# Reviewing a helical minibinder against a Caldilineaceae nucleotidyltransferase domain

## The starting design and how it sat

The target was a nucleotidyltransferase domain-containing protein from a Caldilineaceae bacterium. The binder was a 63-residue minibinder. Every structure and every verdict below came from computation, not from a binding measurement, so whether any of these designs really binds is unknown.

Target sequence: MGKSNNILSRDALLDLLRALLVDEPDVIAVYLFGSAAQEKAHRQSDIDIAVLFEPTLNNERIYKRCLAIGSMLEAHLSPALDVVPINTAPLLLQFKILQTGILALEHDRTQRALFHMRTANRYYDAKPYLMYHQQETMRRIQQKGLGRGYDGHRDALAEARRLRAALASASAGDPR

Starting binder sequence: MKKDISDEEIYEFMVKFFKKYGKGPNMYDILKVFKKEYGVDLDADQLEKMTNLMIEFQDERDQ

Backbone model:
Amino acid sequence: MGKSNNILSRDALLDLLRALLVDEPDVIAVYLFGSAAQEKAHRQSDIDIAVLFEPTLNNERIYKRCLAIGSMLEAHLSPALDVVPINTAPLLLQFKILQTGILALEHDRTQRALFHMRTANRYYDAKPYLMYHQQETMRRIQQKGLGRGYDGHRDALAEARRLRAALASASAGDPR
Amino acid sequence: MKKDISDEEIYEFMVKFFKKYGKGPNMYDILKVFKKEYGVDLDADQLEKMTNLMIEFQDERDQ
């Protein structure tokens, strides 16, 4: 099976993902998300694939596994691919994938269900903080006229770091 | 792993928890409190039902 420029239907893409990833023992679940999940991938749009790995893998192993899976899938798919590890994705993306993504493959239903619950808990714990940061950013843009100047870029980077830290802190209270 | 817990018991647990604490139960609340109160572990389907109910309650509260 070689690369093809033809756009696969969503169901055909799901079947292909299942067939290619069925024997991957460290994979808990696979989702299709983004435009492909909404059946808007009729052209050169990216195929967004999310993988939940078993919790025993460290971040380096997860990164290498995503690269390996991406390379293997590109041999069978013509559009550009993006393989995202759900385990290490930002919290907002984790929750969006779990809520709106299409489940293509599930090797461990209990671990996936526990991950979904934990992610939902973390999301709603962090949500008030995320809303506060969005409001402060918009207020500063409106009041101070934040443009794309050098100081504006430094402020935006500082905000992103604070948001990332807040999301990480929201997840830190759960034992393992 | 028992399947004796009804959907109504899951719903009642969620309603009571939200009324008392104003937020949904976390994983510890479910694993410890639910097991202590009902004597069983939730299976994957029941965990998903609990999660989906928690999301619905949280979204209604945030409105």

The binder sat on helical target surface running from R109 to K127, with F95 and Q99 alongside. Its helix 3 did most of the work. Near one end, the binder's D45 and E48 formed salt bridges with the target's R109 and R112, and E48 also hydrogen-bonded to H116. In the middle, L47, M50, T51, M54 and I55 covered a largely nonpolar strip that included A113, L114, M117 and A120. Toward the other end, Q58 and D59 met Y124, and D62 paired with K127. Helix 2 added I30 against M117, and the backbone of P25, in a loop, hydrogen-bonded to N121.

This design was the first parent. Each candidate carried one edit to the current parent.

## Facing R112 and H116

The first candidate carried E48->P. In the parent, E48 paired with the target's R112, hydrogen-bonded to H116 and lay against A113. E48->P was predicted to leave the binder's hold on the target far looser than the parent's, and the parent stayed. The model no longer settled on a placement for the binder, so there were no new contacts to read. Proline has no acidic group and fits poorly inside a helix, and either fault could have contributed.

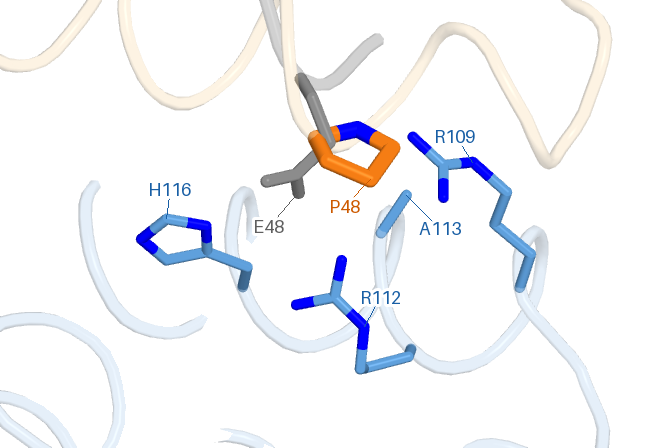
E48->P laid onto the earlier pose, with the old side chain gray, the new one orange and the target's R109, R112, A113 and H116 blue. Each close-up shows one of several predicted models, with close polar atoms joined by dashes; the discussion ignores those that don't recur across predictions.

The next candidate put a basic residue at the same place, E48->R, replacing the same contacts with R112, H116 and A113. Binding with E48->R was predicted to worsen severely, and the parent was kept. Again no reliable placement emerged. The likely reason is charge: arginine would face the target's R109 and R112 with a like charge.

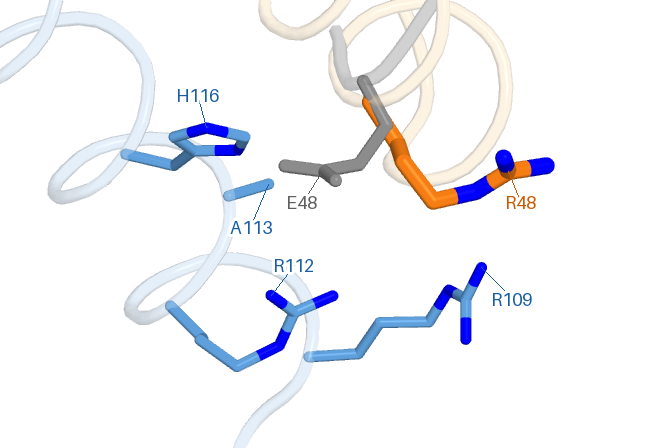
E48->R laid onto the earlier pose, near the target's R109, R112, A113 and H116.

## Around M117

I30->V came next, on helix 2, where I30 rested against the target's M117. Versus the parent, I30->V was predicted to bind about equally well, so the parent did not change. V30 kept no steady contact with the target, while the binder's M27 moved against M117. One nonpolar contact on M117 probably made up for the other.

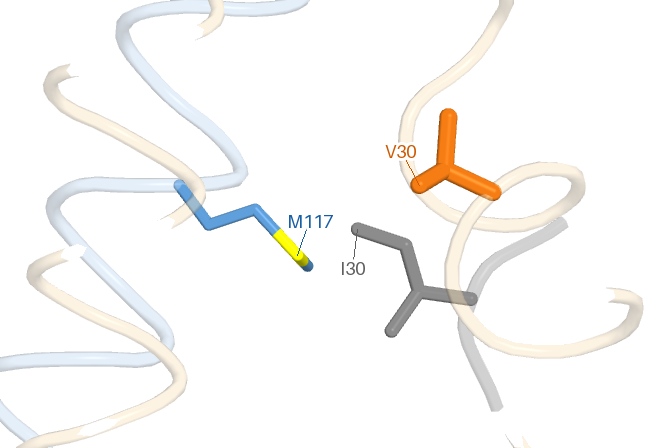
I30->V on helix 2, beside the target's M117.

The following candidate carried T51->S on helix 3. T51 had sat against the target's H116 and M117. The model said that T51->S greatly weakened the interface with the target, and the parent stayed. No dependable pose remained to show what S51 touched. Serine lacks threonine's methyl group, so lost nonpolar contact is a possible cause, though a large drop from so small a change is not fully explained.

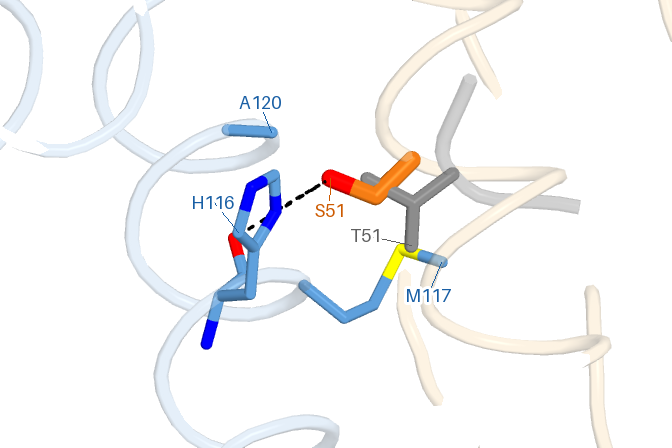
T51->S on helix 3, with the target's H116, M117 and A120.

At position 47 the edit was L47->F. L47 had covered the target's A113 and L114. By the model's reckoning, the L47->F variant was about as good a binder as the parent, which therefore remained. F47 kept L114 and reached M117, but lost A113; elsewhere the binder's M50 let go of M117 and M54 of N121. The larger ring seems to have exchanged contacts rather than added to them.

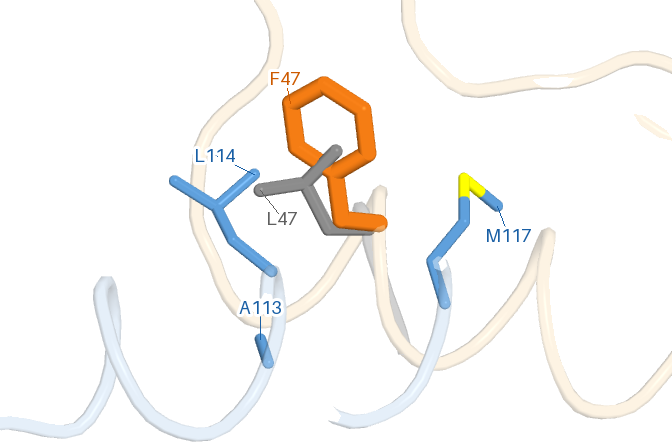
L47->F on helix 3, near the target's A113, L114 and M117.

Y28->F followed, on helix 2, at a residue with no steady target contact in the parent. As a result of Y28->F, predicted affinity roughly held, and the parent was unchanged. F28 made no steady contact either, although the binder's I30 came away from M117. Removing a hydroxyl that touched nothing on the target would be expected to matter little.

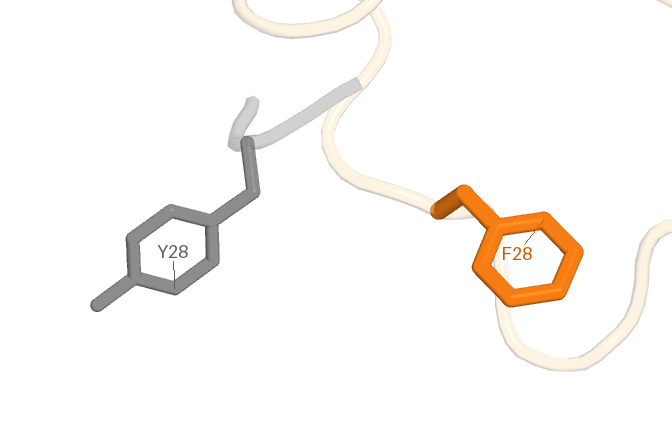
Y28->F on helix 2, with the old binder laid onto the new pose and no target residue close enough to draw.

## Between Y124 and R112

Q58->N shortened a polar side chain that lay against the target's Y124. The edit was predicted to leave the binder's hold on the target about as it was, so the parent stayed. N58 still rested on Y124, which suggests that the shorter amide was enough for this contact.

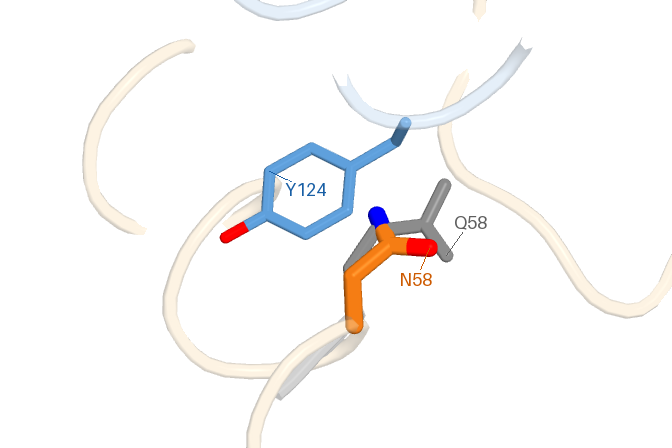
Q58->N on helix 3, against the target's Y124.

Position 48 came up again with E48->A, which removed the side chain that reached R112, H116 and A113. Binding with E48->A was predicted to worsen greatly, and the parent was retained. Once more the model found no trustworthy placement. Alanine brings no repelling charge and suits a helix, so loss of the acid itself looks costly here.

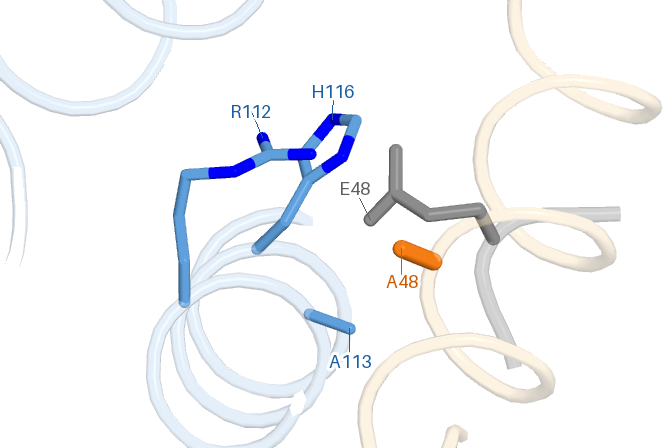
E48->A laid onto the earlier pose, near the target's R112, A113 and H116.

I55->L changed only the shape of a nonpolar side chain. I55 had packed among the target's F95, A120 and Y124. Versus the parent, I55->L was predicted to bind far worse, leaving the parent in place. L55 kept F95 and A120 but lost Y124, and the whole pose shifted. Leucine is as greasy as isoleucine, so the difference probably lies in shape.

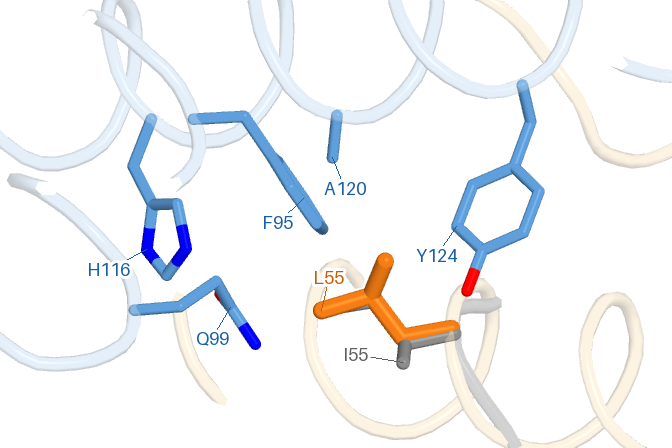
I55->L, with the old binder laid onto the new pose, among the target's F95, Q99, H116, A120 and Y124.

D59->H replaced an acid that hydrogen-bonded to the target's Y124. The model said that D59->H weakened the interface with the target, and the parent stayed. H59 merely grazed Y124, while M27 gained a contact with M117 that did not make up the loss. The missing hydrogen bond is the likeliest reason.

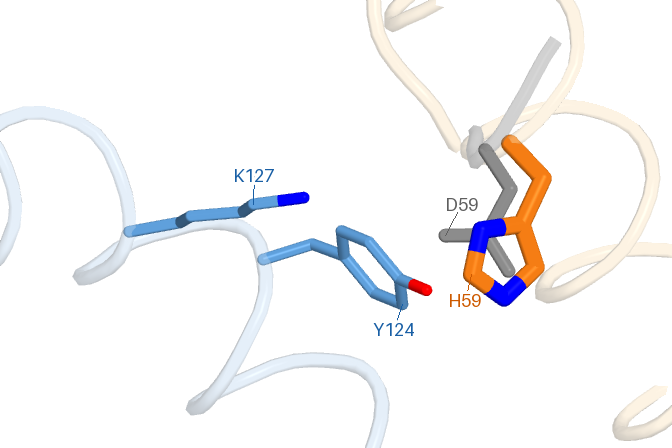
D59->H on helix 3, near the target's Y124 and K127.

## The middle of helix 3

T51->M placed a longer, nonpolar side chain where T51 had met the target's H116 and M117. By the model's reckoning, the T51->M variant was a far weaker binder than the parent, which was kept. No confident placement survived. Methionine may simply have been too large for the space.

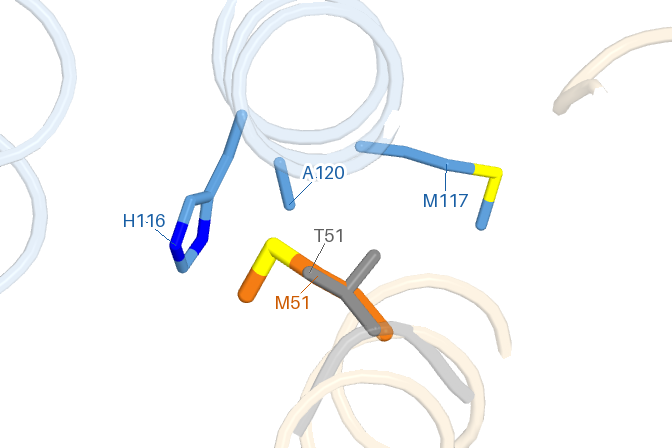
T51->M laid onto the earlier pose, with the target's H116, M117 and A120.

T51->W went larger still, against the same H116 and M117. As a result of T51->W, predicted affinity decreased sharply, and the parent did not change. The binder's placement was again uncertain. Crowding is the plain inference, as with methionine.

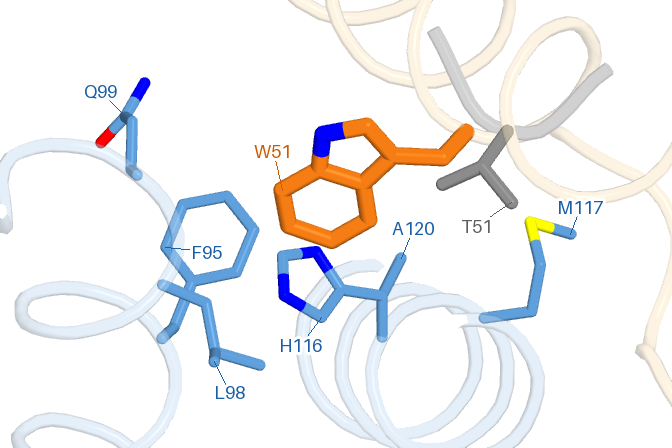
T51->W on helix 3, with the target's F95, L98, Q99, H116, M117 and A120.

M54->R put a charge where M54 had covered the target's A120 and N121. M54->R was predicted to leave the binder's hold on the target far looser than the parent's, so the parent stayed. R54 hydrogen-bonded to N121 and lay against it, but no longer covered A120. A polar contact with N121 apparently did not repay the loss of nonpolar cover.

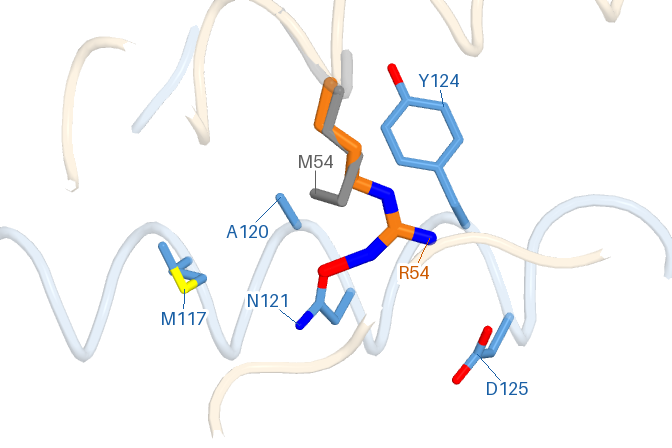
M54->R on helix 3, near the target's M117, A120, N121, Y124 and D125.

Position 47 returned with L47->I, again replacing a leucine that touched the target's A113 and L114. Binding with L47->I was predicted to improve, and this candidate became the new parent, carrying I47 forward. I47 kept A113 and L114 and added M117. That extra nonpolar contact, made without giving up the others, probably helped.

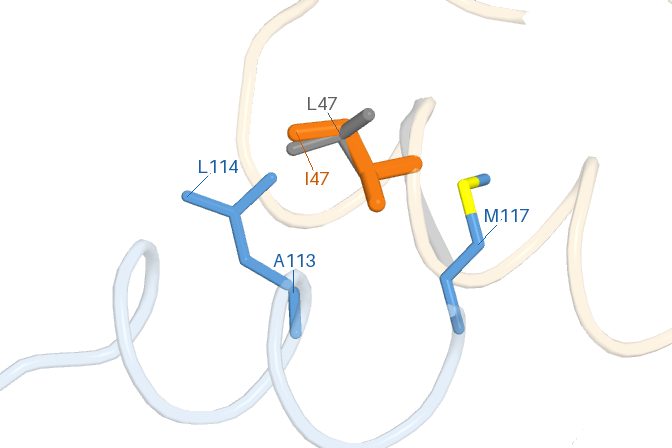
L47->I on helix 3, beside the target's A113, L114 and M117.

## Toward the two ends

On the I47 parent, A44->V enlarged a small residue resting against the target's R109. Versus the parent, A44->V was predicted to bind worse, so the I47 design stayed. V44 still touched R109, but the binder's E48 gained a salt bridge with R109 and lost its contacts with A113 and H116. The added bulk may have disturbed E48.

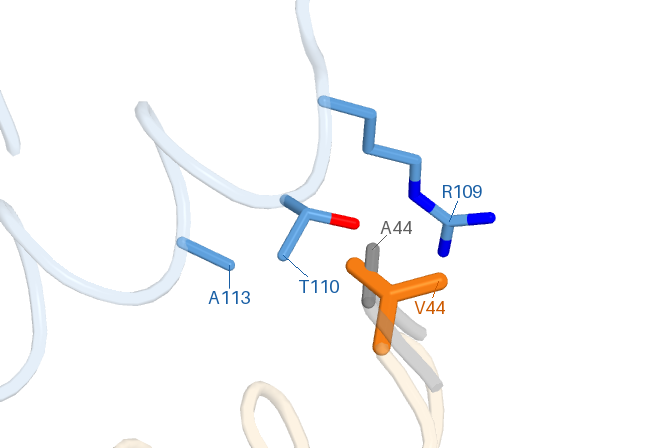
A44->V on helix 3, near the target's R109, T110 and A113.

Q58->M exchanged the polar side chain on the target's Y124 for a nonpolar one. The model said that Q58->M left the interface with the target more or less intact, and the parent was unchanged. M58 rested on Y124 just as Q58 had, so this contact does not seem to depend on an amide.

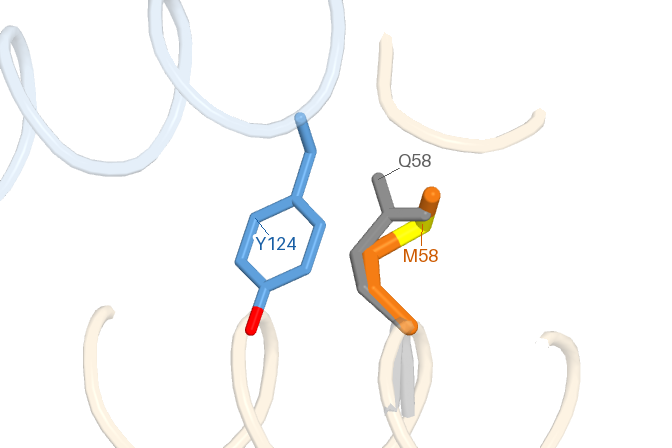
Q58->M on helix 3, against the target's Y124.

M27->N, on helix 2, altered a residue with only a marginal touch on the target's N121. By the model's reckoning, the M27->N variant was about as good a binder as the parent, which stayed. N27 had the same slight touch, and so little contact left little to lose.

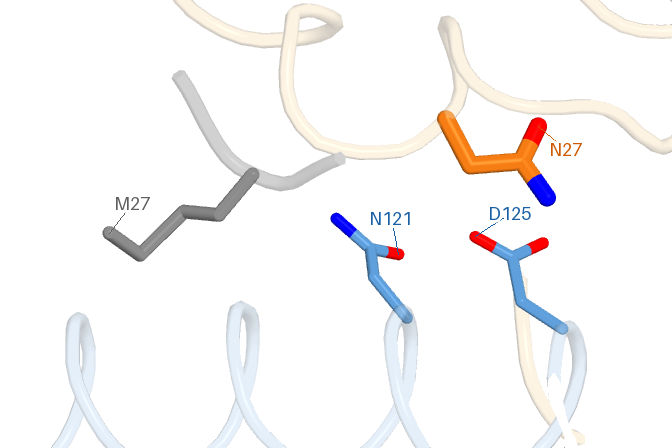
M27->N, with the old binder laid onto the new pose, near the target's N121 and D125.

M54->F put an aromatic ring where M54 met the target's A120 and N121. As a result of M54->F, predicted affinity increased, and the parent now carried both I47 and F54. F54 covered A120 and Y124, and the pose shifted: Y28 reached M117 and I55 reached Q99, while I47 lost A113 and L114 and E48 lost A113. Aromatic contact with Y124 may have helped, but the shift makes its share hard to separate.

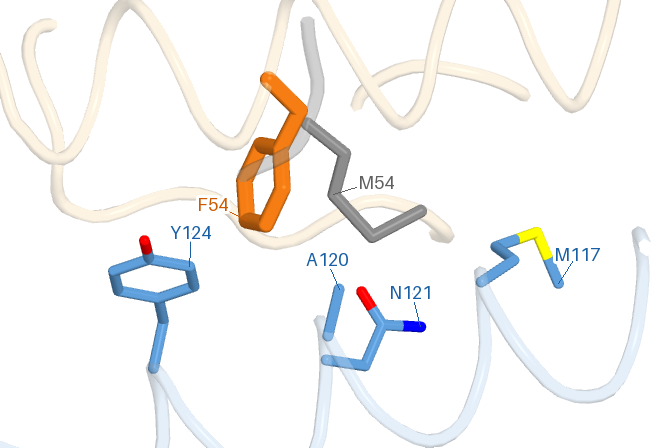
M54->F on helix 3, near the target's M117, A120, N121 and Y124.

Q58->M was then tried on this new parent, where Q58 still lay against the target's Y124. The edit was predicted to leave the binder's hold on the target much as it was, so Q58 stayed. M58 kept the same contact, again suggesting that either side chain can cover the ring.

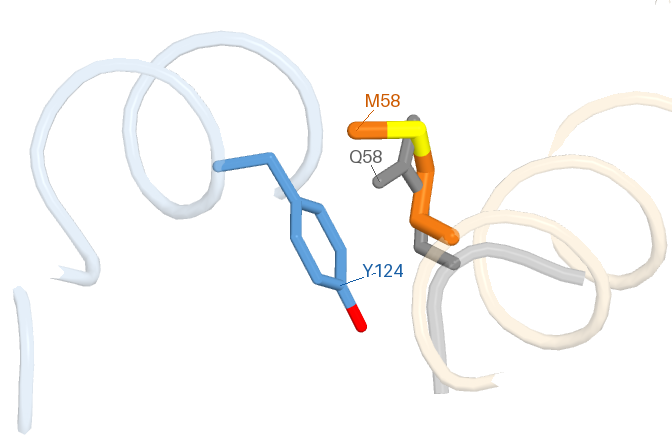
Q58->M in the design carrying I47 and F54, against the target's Y124.

## The overall best design

The best design was the one carrying L47->I and M54->F, predicted to bind far better than the start.

Final binder sequence: MKKDISDEEIYEFMVKFFKKYGKGPNMYDILKVFKKEYGVDLDADQIEKMTNLFIEFQDERDQ

Its predicted interface was confident. D45 held R109, E48 held R112 and H116, and I47 rested on M117. F54 and I55 covered A120 and Y124, with I55 also reaching F95 and Q99. D59 hydrogen-bonded to Y124 and paired with K127. On helix 2, M27 and Y28 met M117 and N121.

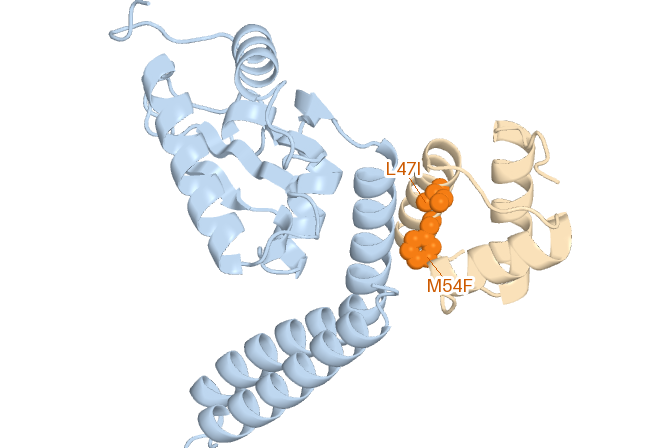
The whole final complex, with the target pale blue, the binder pale orange and the changed side chains at 47 and 54 as orange spheres.

## What this target wants from a binder

The predictions favored an acid at position 48, facing R112 and H116: proline, arginine and alanine all fell far behind glutamate. Aspartate at 59 was favored over histidine beside Y124 and K127. D45 made a matching salt bridge with R109 but was never varied, so its importance is only inferred.

Between these charges, the predictions favored close nonpolar cover. Isoleucine did best at 47, with leucine and phenylalanine roughly level behind it. At 54, phenylalanine beat methionine, and arginine did badly. Isoleucine at 55 was much preferred to leucine. Threonine at 51 outdid both smaller serine and larger methionine and tryptophan, and alanine at 44 outdid valine, so added bulk at either place is best avoided.

Position 58 looked tolerant, since glutamine, asparagine and methionine all rested on Y124. Edits at 27, 28 and 30 also changed little, but they were tried before the pose shifted and brought Y28 onto M117, so that freedom may not carry over to the final design.